# Mutating a nanobody against a TfoX N-terminal domain-containing protein

The target, a TfoX N-terminal domain-containing protein from the FCB group: MFGGITFMVNGKMCISVGPNRLMCRIDPELHEQAIEREGVRAVKMNGRAYRGFVHVREKAVASKRDLNYWVRVCLDFNKRAKASR

The starting nanobody, numbered sequentially: QVQLQESGGGLVQPGGSLRLSCAASGFTFSSHIMYWVRQAPEKGLEWVSTIFFSGRLIYYKDSVKGRFTVSRDNAKNTLYLQMNSLKPEDAAQYYCAKVDNIFHILTGEGDSRGQGTQVTVSS

Backbone model:
């Protein structure tokens, strides 16, 4: 049994919580600024970075304010992604 | 089926301490974010604390920070709440719950919770 849980919103992955970090799906336009933050890096799959997917380490969400920021950013994108359909 | 059973409530004087327990079954406890909420008469549910499955990320309502300590034992599928320096305003039915919805990670409005355990603070 490995830890972790993925929250789906509107049938799309929104945020996934792993043992030591969150995986956040954000607006691709925010990708570059996000990965410049301490404790944030691009998610890679087969060596390819997925624009708009970032890993946020525990130290970057240690406060309620920081956790709320990432949750809000993920939820805001999820709403817009559905609306662009 | 998700089952959560709170225990450890009771009557205590102001300034006293209680340790609440929450026994969990029917889901992979070690992979879920857990929280405590409480409800006093004529009040809605009030979020108290959230703890991530590793036990390293912990969040408290400001009014209990420094007095309450949440912890978990993933090997025993048990969540705990150590309550120190109890005040009359802490008197409530206390519930543990698992986070089912990301909107509720710091608000405590989850879908699954136990029957609760009563904490009474009186002189």
């Amino acid at each position: 049994m490995f830890g972790g849980i993925t929250f789906m919103v509107n049938g799309k992955m929104c945020i996934s919580v792993g043992p030591n970090r969150l995986m956040c799906r954000i607006d691709p336009e925010l990708h570059e600024q996000a990965i410049e933050r301490e404790g944030v890096r691009a998610v890679k799959m087969n060596g390819r970075a997925y624009r708009g997917f970032v890993h946020v380490r525990e130290k970057a969400v240690a406060s309620k304010r920081d956790l709320n920021y990432w949750v809000r950013v993920c939820l805001d994108f999820n709403k817009r992604a559905k609306a662009s359909r | 089926q998700v089952q959560l059973q709170e225990s450890g409530g009771g009557l205590v004087q102001p300034g006293g301490s209680l340790r609440l327990s929450c026994a969990a079954s029917g889901f992979t406890f070690s992979s879920h974010i857990m929280y405590w909420v409480r409800q006093a008469p004529e009040k809605g549910l009030e979020w108290v604390s959230t703890i991530f499955f590793s036990g390293r990320l912990i969040y408290y309502k400001d009014s209990v920070k420094g007095r309450f300590t949440v912890s978990r034992d993933n090997a025993k599928n048990t969540l705990y709440l150590q309550m120190n320096s109890l005040k009359p305003e802490d008197a409530a039915q206390y519930y543990c719950a698992k986070v089912d919805n990301i909107f509720h990670i710091l608000t405590g409005e989850g879908d699954s919770r136990g029957q609760g355990t009563q904490v009474t603070v009186s002189s």

All structures and binding effects here are predicted, not measured.

## 1. F53L

Q: Binder Phe53, in CDR2, lies against target Gly3, Gly4, Val17, Gly18 and Pro19. Would ordering F53L give me a better predicted binder?

A: Yes, a far better one, and it becomes the working design. Leu53 keeps target Gly4, Val17 and Gly18, while binder Ser31 gains Gly4. A smaller hydrophobic side chain may fit this glycine-rich surface more comfortably.

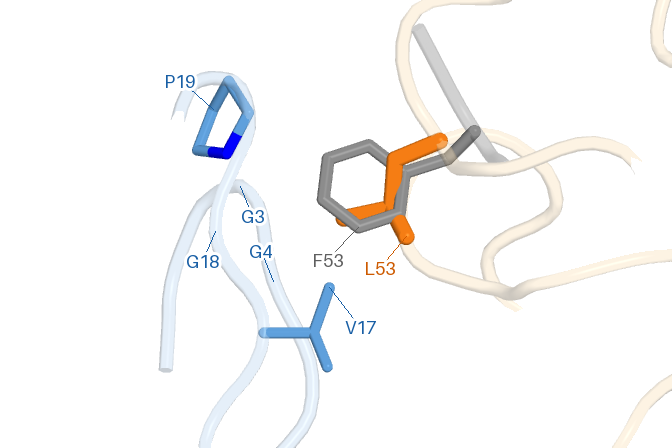
F53L, with the old side chain gray, the new one orange, and target Gly3, Gly4 and Val17 to Pro19 blue. Throughout, dashed lines are the polar contacts of just the one model drawn; only those that persist from model to model count as bonds in the text.

## 2. I58T and Y59W

Q: In CDR2, Ile58 makes no lasting contact, while Tyr59 hydrogen-bonds to the target's Val61 backbone and touches Ser63, Lys64 and Leu67. Would I58T with Y59W mature affinity?

A: No, predicted affinity erodes sharply. Trp59 adds a hydrogen bond to the target's Ser63 backbone, but binder Arg56 loses its bond to target Pro19. The larger ring may displace its neighbors.

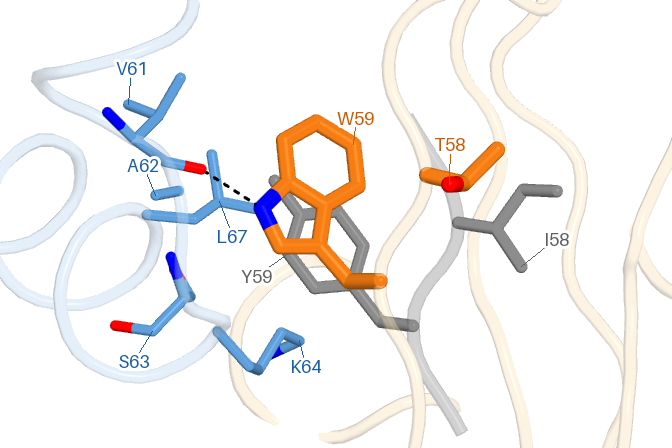
I58T and Y59W, with target Val61 to Lys64 and Leu67.

## 3. Y59W

Q: Y59W alone replaces the tyrosine beside target Val61 and Lys64. Is this mutant stronger or weaker than the working design?

A: It is predicted to be much weaker, with no reliable placement on the target. Tryptophan is enough to do harm in this background, perhaps through its bulk.

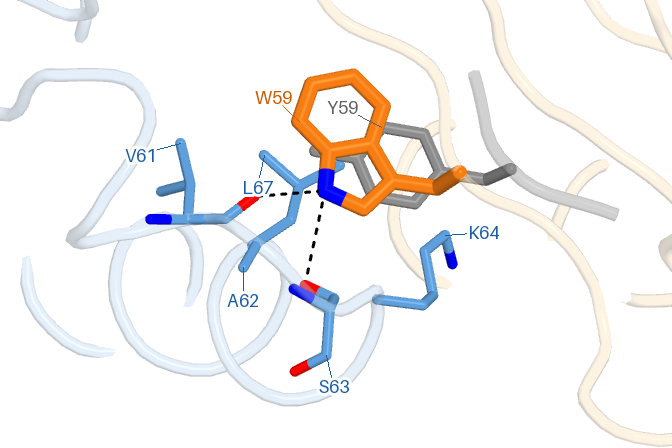
Y59W, with target Val61 to Lys64 and Leu67.

## 4. H32Y and L53F

Q: His32 in CDR1 grazes target Ile5, and binder Leu53 meets target Gly4, Val17 and Gly18. Is H32Y with L53F likely to strengthen binding?

A: No, it is expected to weaken it greatly. Tyr32 settles against target Ile5, and Phe53 regains Gly3 and Pro19. Undoing the earlier gain probably accounts for much of the loss.

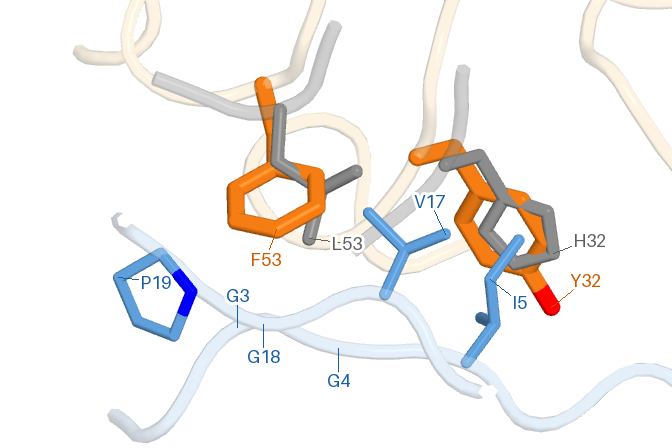
H32Y and L53F, with target Gly3 to Ile5 and Val17 to Pro19.

## 5. Y59E and I105W

Q: Binder Tyr59 bonds to target Val61, and Ile105 in CDR3 brushes target Leu67. Does Y59E with I105W weaken or strengthen binding?

A: It severely weakens predicted binding. The nanobody docks differently, with both new residues on target Ile5 and Glu59 also reaching Phe7 and the Met8 backbone. Trading a ring for a charge may remove an anchor.

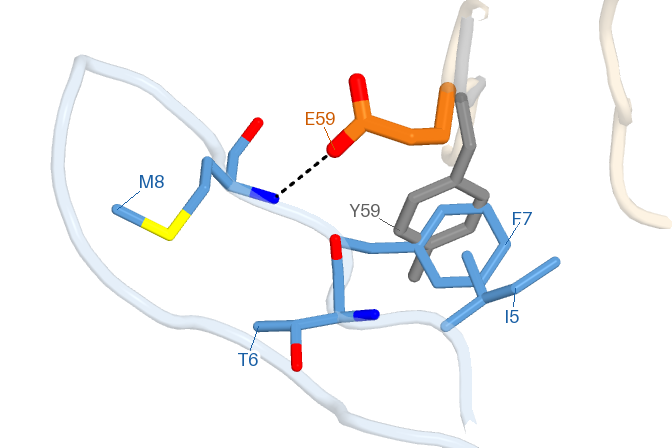
Y59E, with target Ile5 to Met8 and the old binder laid onto the new pose.

## 6. S31R

Q: Ser31 in CDR1 touches target Gly4. In which direction does S31R push binding?

A: Nowhere much; predicted binding stays about level, so Ser31 remains. Arg31 also touches target Gly4, and its charge apparently finds no partner.

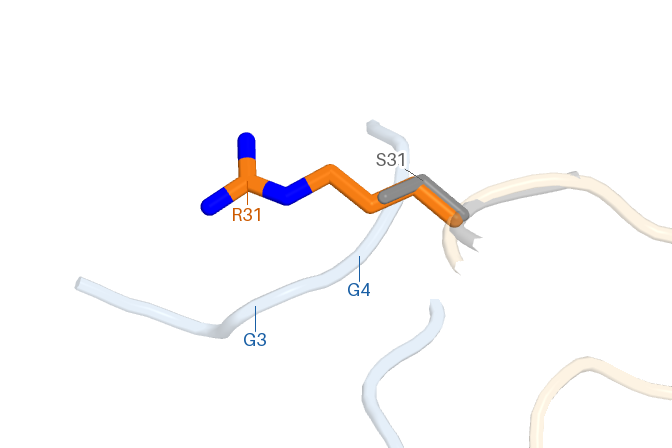
S31R, with target Gly3 and Gly4.

## 7. S31D and I102P

Q: Binder Ser31 meets target Gly4, and Ile102 in CDR3 rests on target Phe7, Ile15 and Val71. Would ordering S31D with I102P give me a better binder?

A: No, a far worse one is predicted. Asp31 keeps its contact, while Pro102 trades target Val71 for Val9. Proline may constrain the loop, though the new charge could also matter.

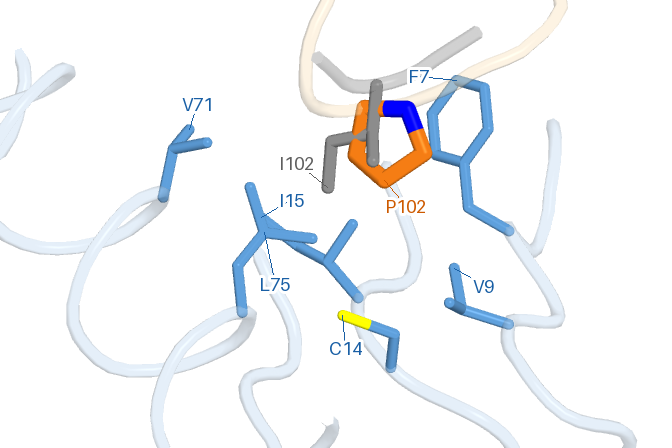
I102P, with target Phe7, Val9, Ile15 and Val71.

## 8. R56D and L106F

Q: Arg56 in CDR2 forms a salt bridge with target Glu58 and hydrogen-bonds to Asn20 and the Pro19 backbone. Leu106 in CDR3 touches target Lys64 and Leu67. Would R56D with L106F count as affinity-maturing?

A: No, computed affinity falls steeply, and the docking becomes uncertain. Repulsion between Asp56 and target Glu58 is plausible, but Phe106 may contribute.

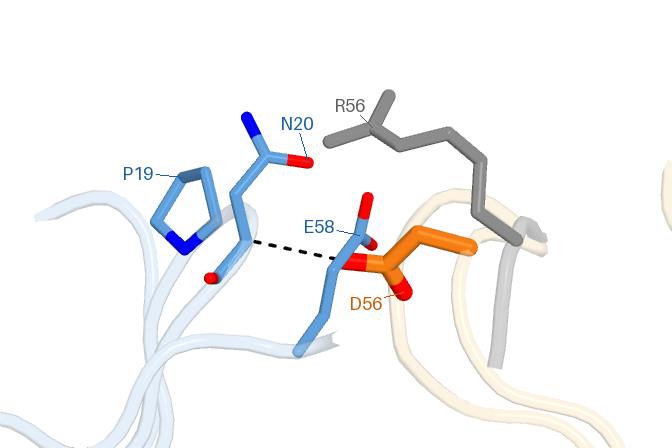
R56D, with target Pro19, Asn20 and Glu58.

## 9. H32I and F103Y

Q: Binder His32 skims target Ile5, and Phe103 in CDR3 leans on target Leu75. Which describes the H32I, F103Y mutant: stronger or weaker?

A: Weaker, by prediction. Both positions keep their contacts, but binder Tyr60 and Asp62 lose their hydrogen bond and salt bridge to target Lys64. That may outweigh new contacts by binder Ile105.

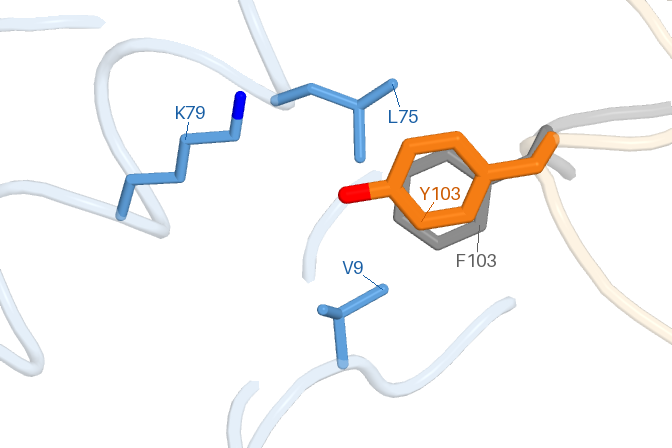
F103Y, with target Val9, Leu75 and Lys79.

## 10. F52M and I102Y

Q: Phe52 in CDR2 covers target Val17 and Leu67, and binder Ile102 meets target Phe7, Ile15 and Val71. Is F52M with I102Y likely to strengthen binding?

A: No, much weaker binding is expected, and no dependable arrangement emerges. Either mutation could disrupt the fit against these hydrophobic residues.

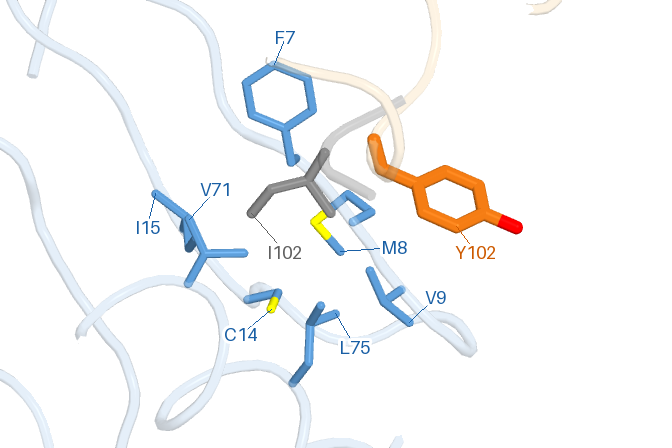
I102Y, with target Phe7, Ile15, Val71 and Leu75.

## 11. S31D and R56D

Q: Binder Ser31 touches target Gly4, and binder Arg56 pairs with target Glu58. Does S31D with R56D weaken or strengthen binding?

A: It greatly weakens modelled binding and leaves the placement unresolved. An acid facing target Glu58 is again a suspect, although neither mutation is isolated.

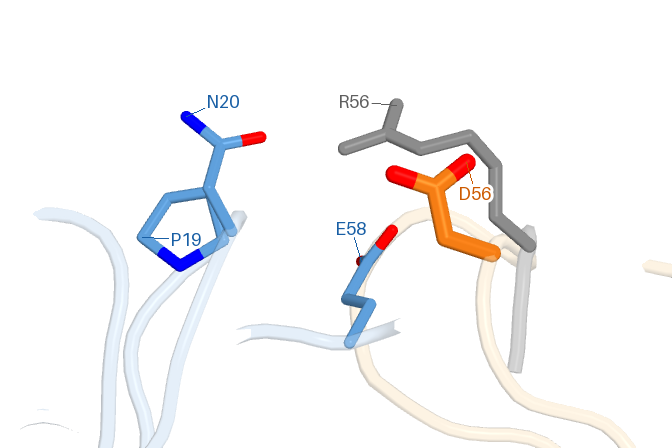
R56D, with target Pro19, Asn20 and Glu58 and the mutant laid onto the earlier design's pose.

## 12. R56I

Q: Binder Arg56 links to target Pro19, Asn20 and Glu58. In which direction does R56I push binding?

A: Downward, in the prediction. Ile56 still touches target Glu58, but the salt bridge and hydrogen bonds vanish, suggesting that arginine's polar tip matters.

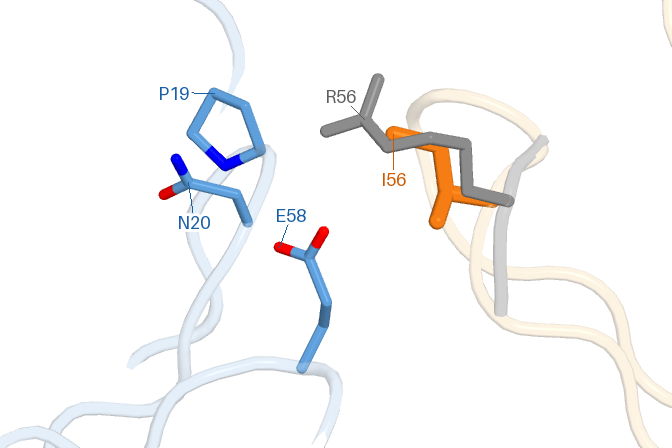
R56I, with target Pro19, Asn20 and Glu58.

## 13. I102L and I105F

Q: Binder Ile102 sits on target Phe7, Ile15 and Val71, while binder Ile105 grazes target Leu67. Would ordering I102L with I105F get me a better binder?

A: No, a much worse predicted binder. Leu102 gains target Cys14 and Leu75 but cedes Val71 to Phe105, which also presses on Leu67. This repacking may shift the nanobody, since its Tyr60 and Asp62 release target Lys64.

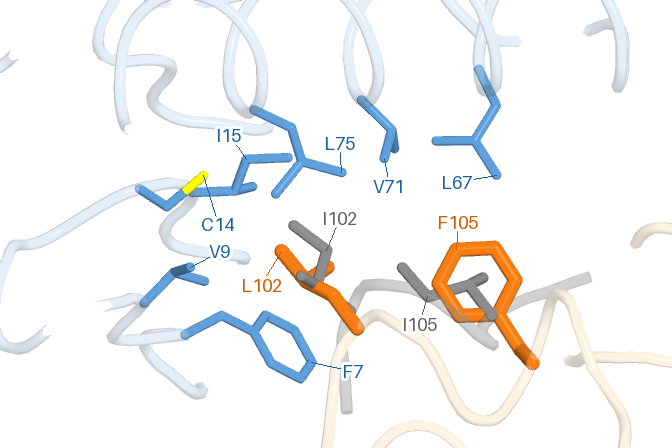
I102L and I105F, with target Phe7, Ile15, Leu67, Val71 and Leu75.

## 14. S54M and F103L

Q: Ser54 in CDR2 hydrogen-bonds to target Glu58, and binder Phe103 touches target Leu75. Would S54M with F103L mature affinity?

A: Yes, predicted affinity rises, and both mutations join the working design. Met54 gives up the hydrogen bond to rest on target Pro19, while binder Leu103 and now Ile102 touch target Leu75. Better hydrophobic fit at either site could be responsible.

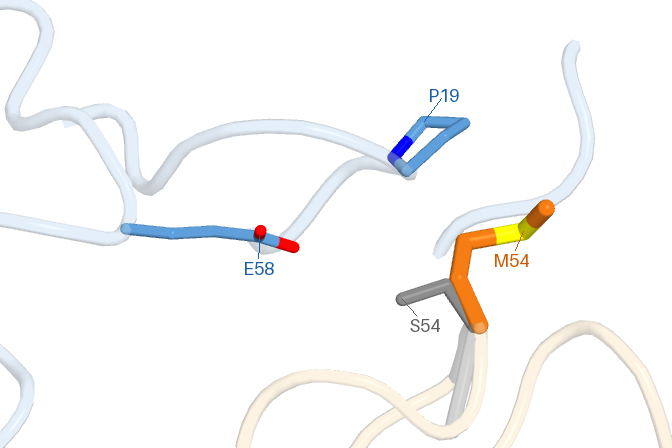
S54M, with target Pro19 and Glu58.

## 15. L53F

Q: Binder Leu53 now touches target Val17 and Gly18. Is the L53F mutant stronger or weaker than the working design?

A: It is computed to be weaker. Phe53 adds target Gly3, Gly4 and Pro19, but wider contact again seems to come with a poorer fit.

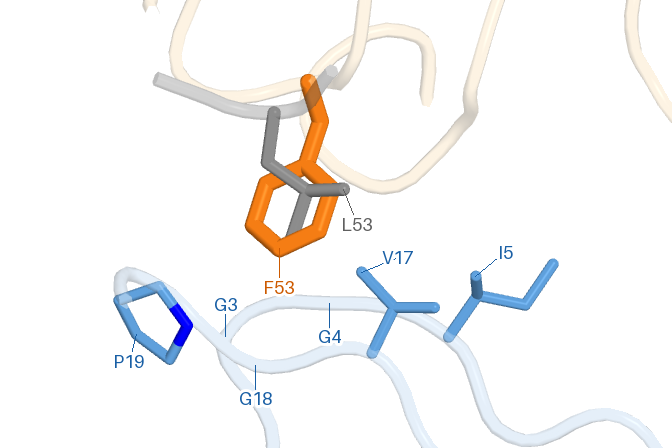
L53F, with target Gly3 to Ile5 and Val17 to Pro19.

## 16. Y59W and N101Y

Q: Binder Tyr59 contacts target Val61, Ser63, Lys64 and Leu67, while Asn101 in CDR3 skims target Phe7. Is Y59W with N101Y likely to strengthen binding?

A: Yes, predicted binding improves, and both are carried forward. Trp59 hydrogen-bonds to the target backbone at Val61 and Ala62, and binder Phe52 trades target Leu67 for Arg21, Leu22 and Glu58. Tyr101 still only skims Phe7. Tryptophan's earlier failure suggests a dependence on binder Tyr101, Met54 or Leu103, but the contacts do not settle which.

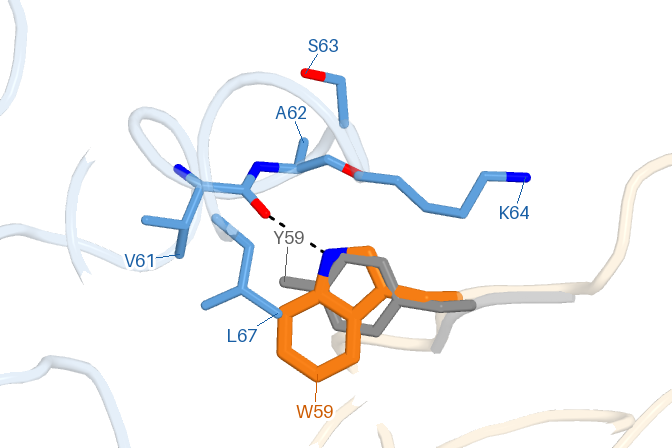
Y59W, with target Val61 to Lys64 and Leu67.

## 17. L53Q

Q: Binder Leu53 now lies on target Val17, Gly18 and Pro19. Does L53Q weaken or strengthen binding?

A: It sharply weakens predicted binding, leaving no trustworthy docking. A polar amide probably suits this nonpolar patch poorly.

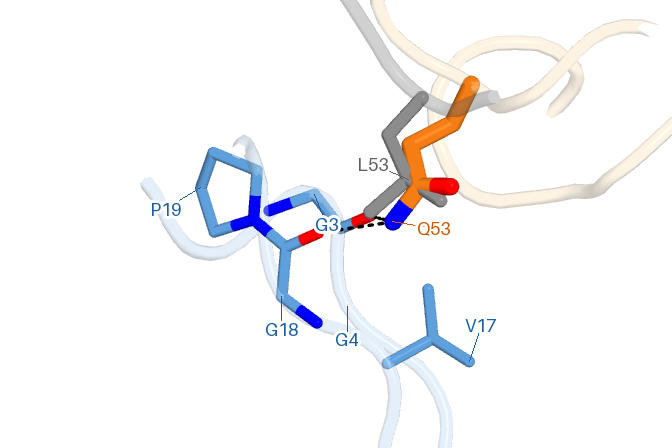
L53Q, with target Gly3, Gly4 and Val17 to Pro19.

## 18. M54I and V99I

Q: Binder Met54 touches target Pro19, and Val99 in CDR3 touches target Phe7. Which way does M54I with V99I push binding?

A: Far downward, as modelled. Ile54 keeps target Pro19, but Ile99 loses Phe7, and binder Phe52 leaves target Arg21 and Glu58. Side-chain shape seems to matter at one or both mutated positions.

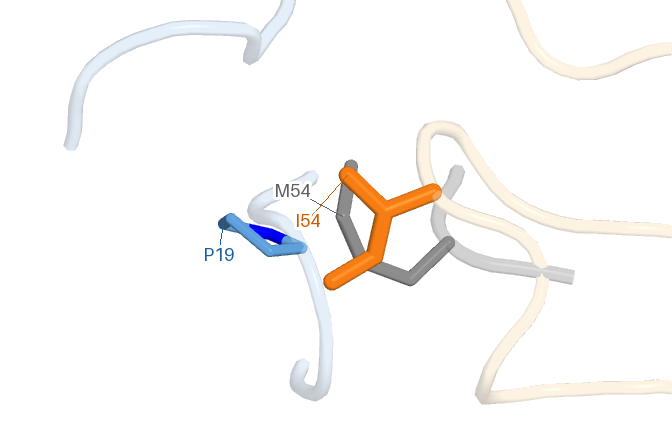
M54I, with target Pro19.

## 19. F52W and L103D

Q: Binder Phe52 meets target Val17, Arg21, Leu22 and Glu58, and binder Leu103 meets target Leu75. Would ordering F52W with L103D give me a better binder?

A: No, a worse one is predicted. Trp52 bonds to the target's Gly18 backbone but loses Arg21 and Glu58. Asp103 scarcely reaches target Leu75, probably a poor partner for a charge. Either change could be at fault.

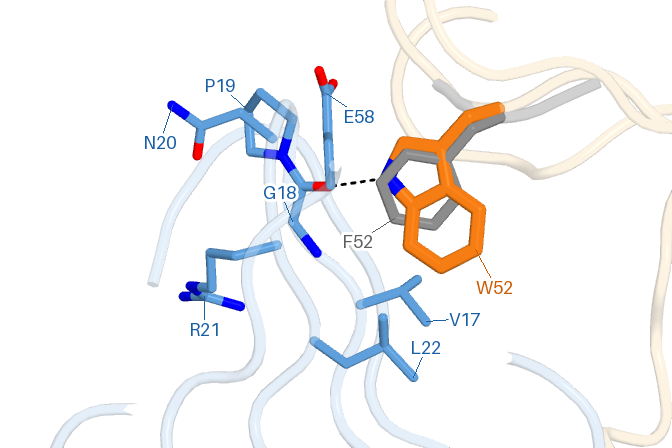
F52W, with target Val17 to Leu22 and Glu58.

## What this target wants

The best design carries F53L, S54M, Y59W, N101Y and F103L, and is predicted to bind far better than the start.

Its sequence: QVQLQESGGGLVQPGGSLRLSCAASGFTFSSHIMYWVRQAPEKGLEWVSTIFLMGRLIWYKDSVKGRFTVSRDNAKNTLYLQMNSLKPEDAAQYYCAKVDYILHILTGEGDSRGQGTQVTVSS

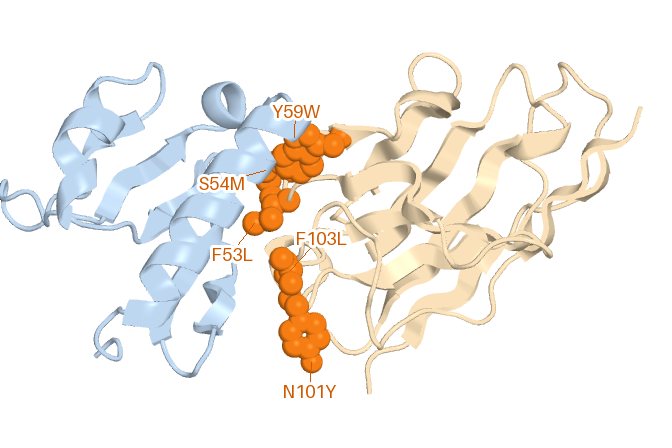
The final complex, with the target pale blue, the binder pale orange and the mutated side chains as orange spheres.

The predictions favor well-fitted hydrophobic side chains over more numerous contacts. In CDR2, that means Phe52 and Leu53 over the target's Val17 strand, with leucine preferred to both phenylalanine and glutamine at 53. In CDR3, Val99, Ile102, Leu103 and Leu106 cover target Phe7, Ile15 and the helix from Lys64 to Leu75. Binder Met54 and Leu103 are supported only as a pair, and Trp59 only alongside them and Tyr101.

They also favor keeping the polar anchors: binder Arg56 against target Glu58, an aromatic hydrogen-bond donor at binder position 59 against the target's Val61 backbone, and framework Tyr60 and Asp62 against target Lys64. They disfavor removing Arg56. Acids at binder positions 31, 56, 59 or 103 and replacements of Phe52 or Ile102 also look best avoided, though that evidence comes only from paired mutations.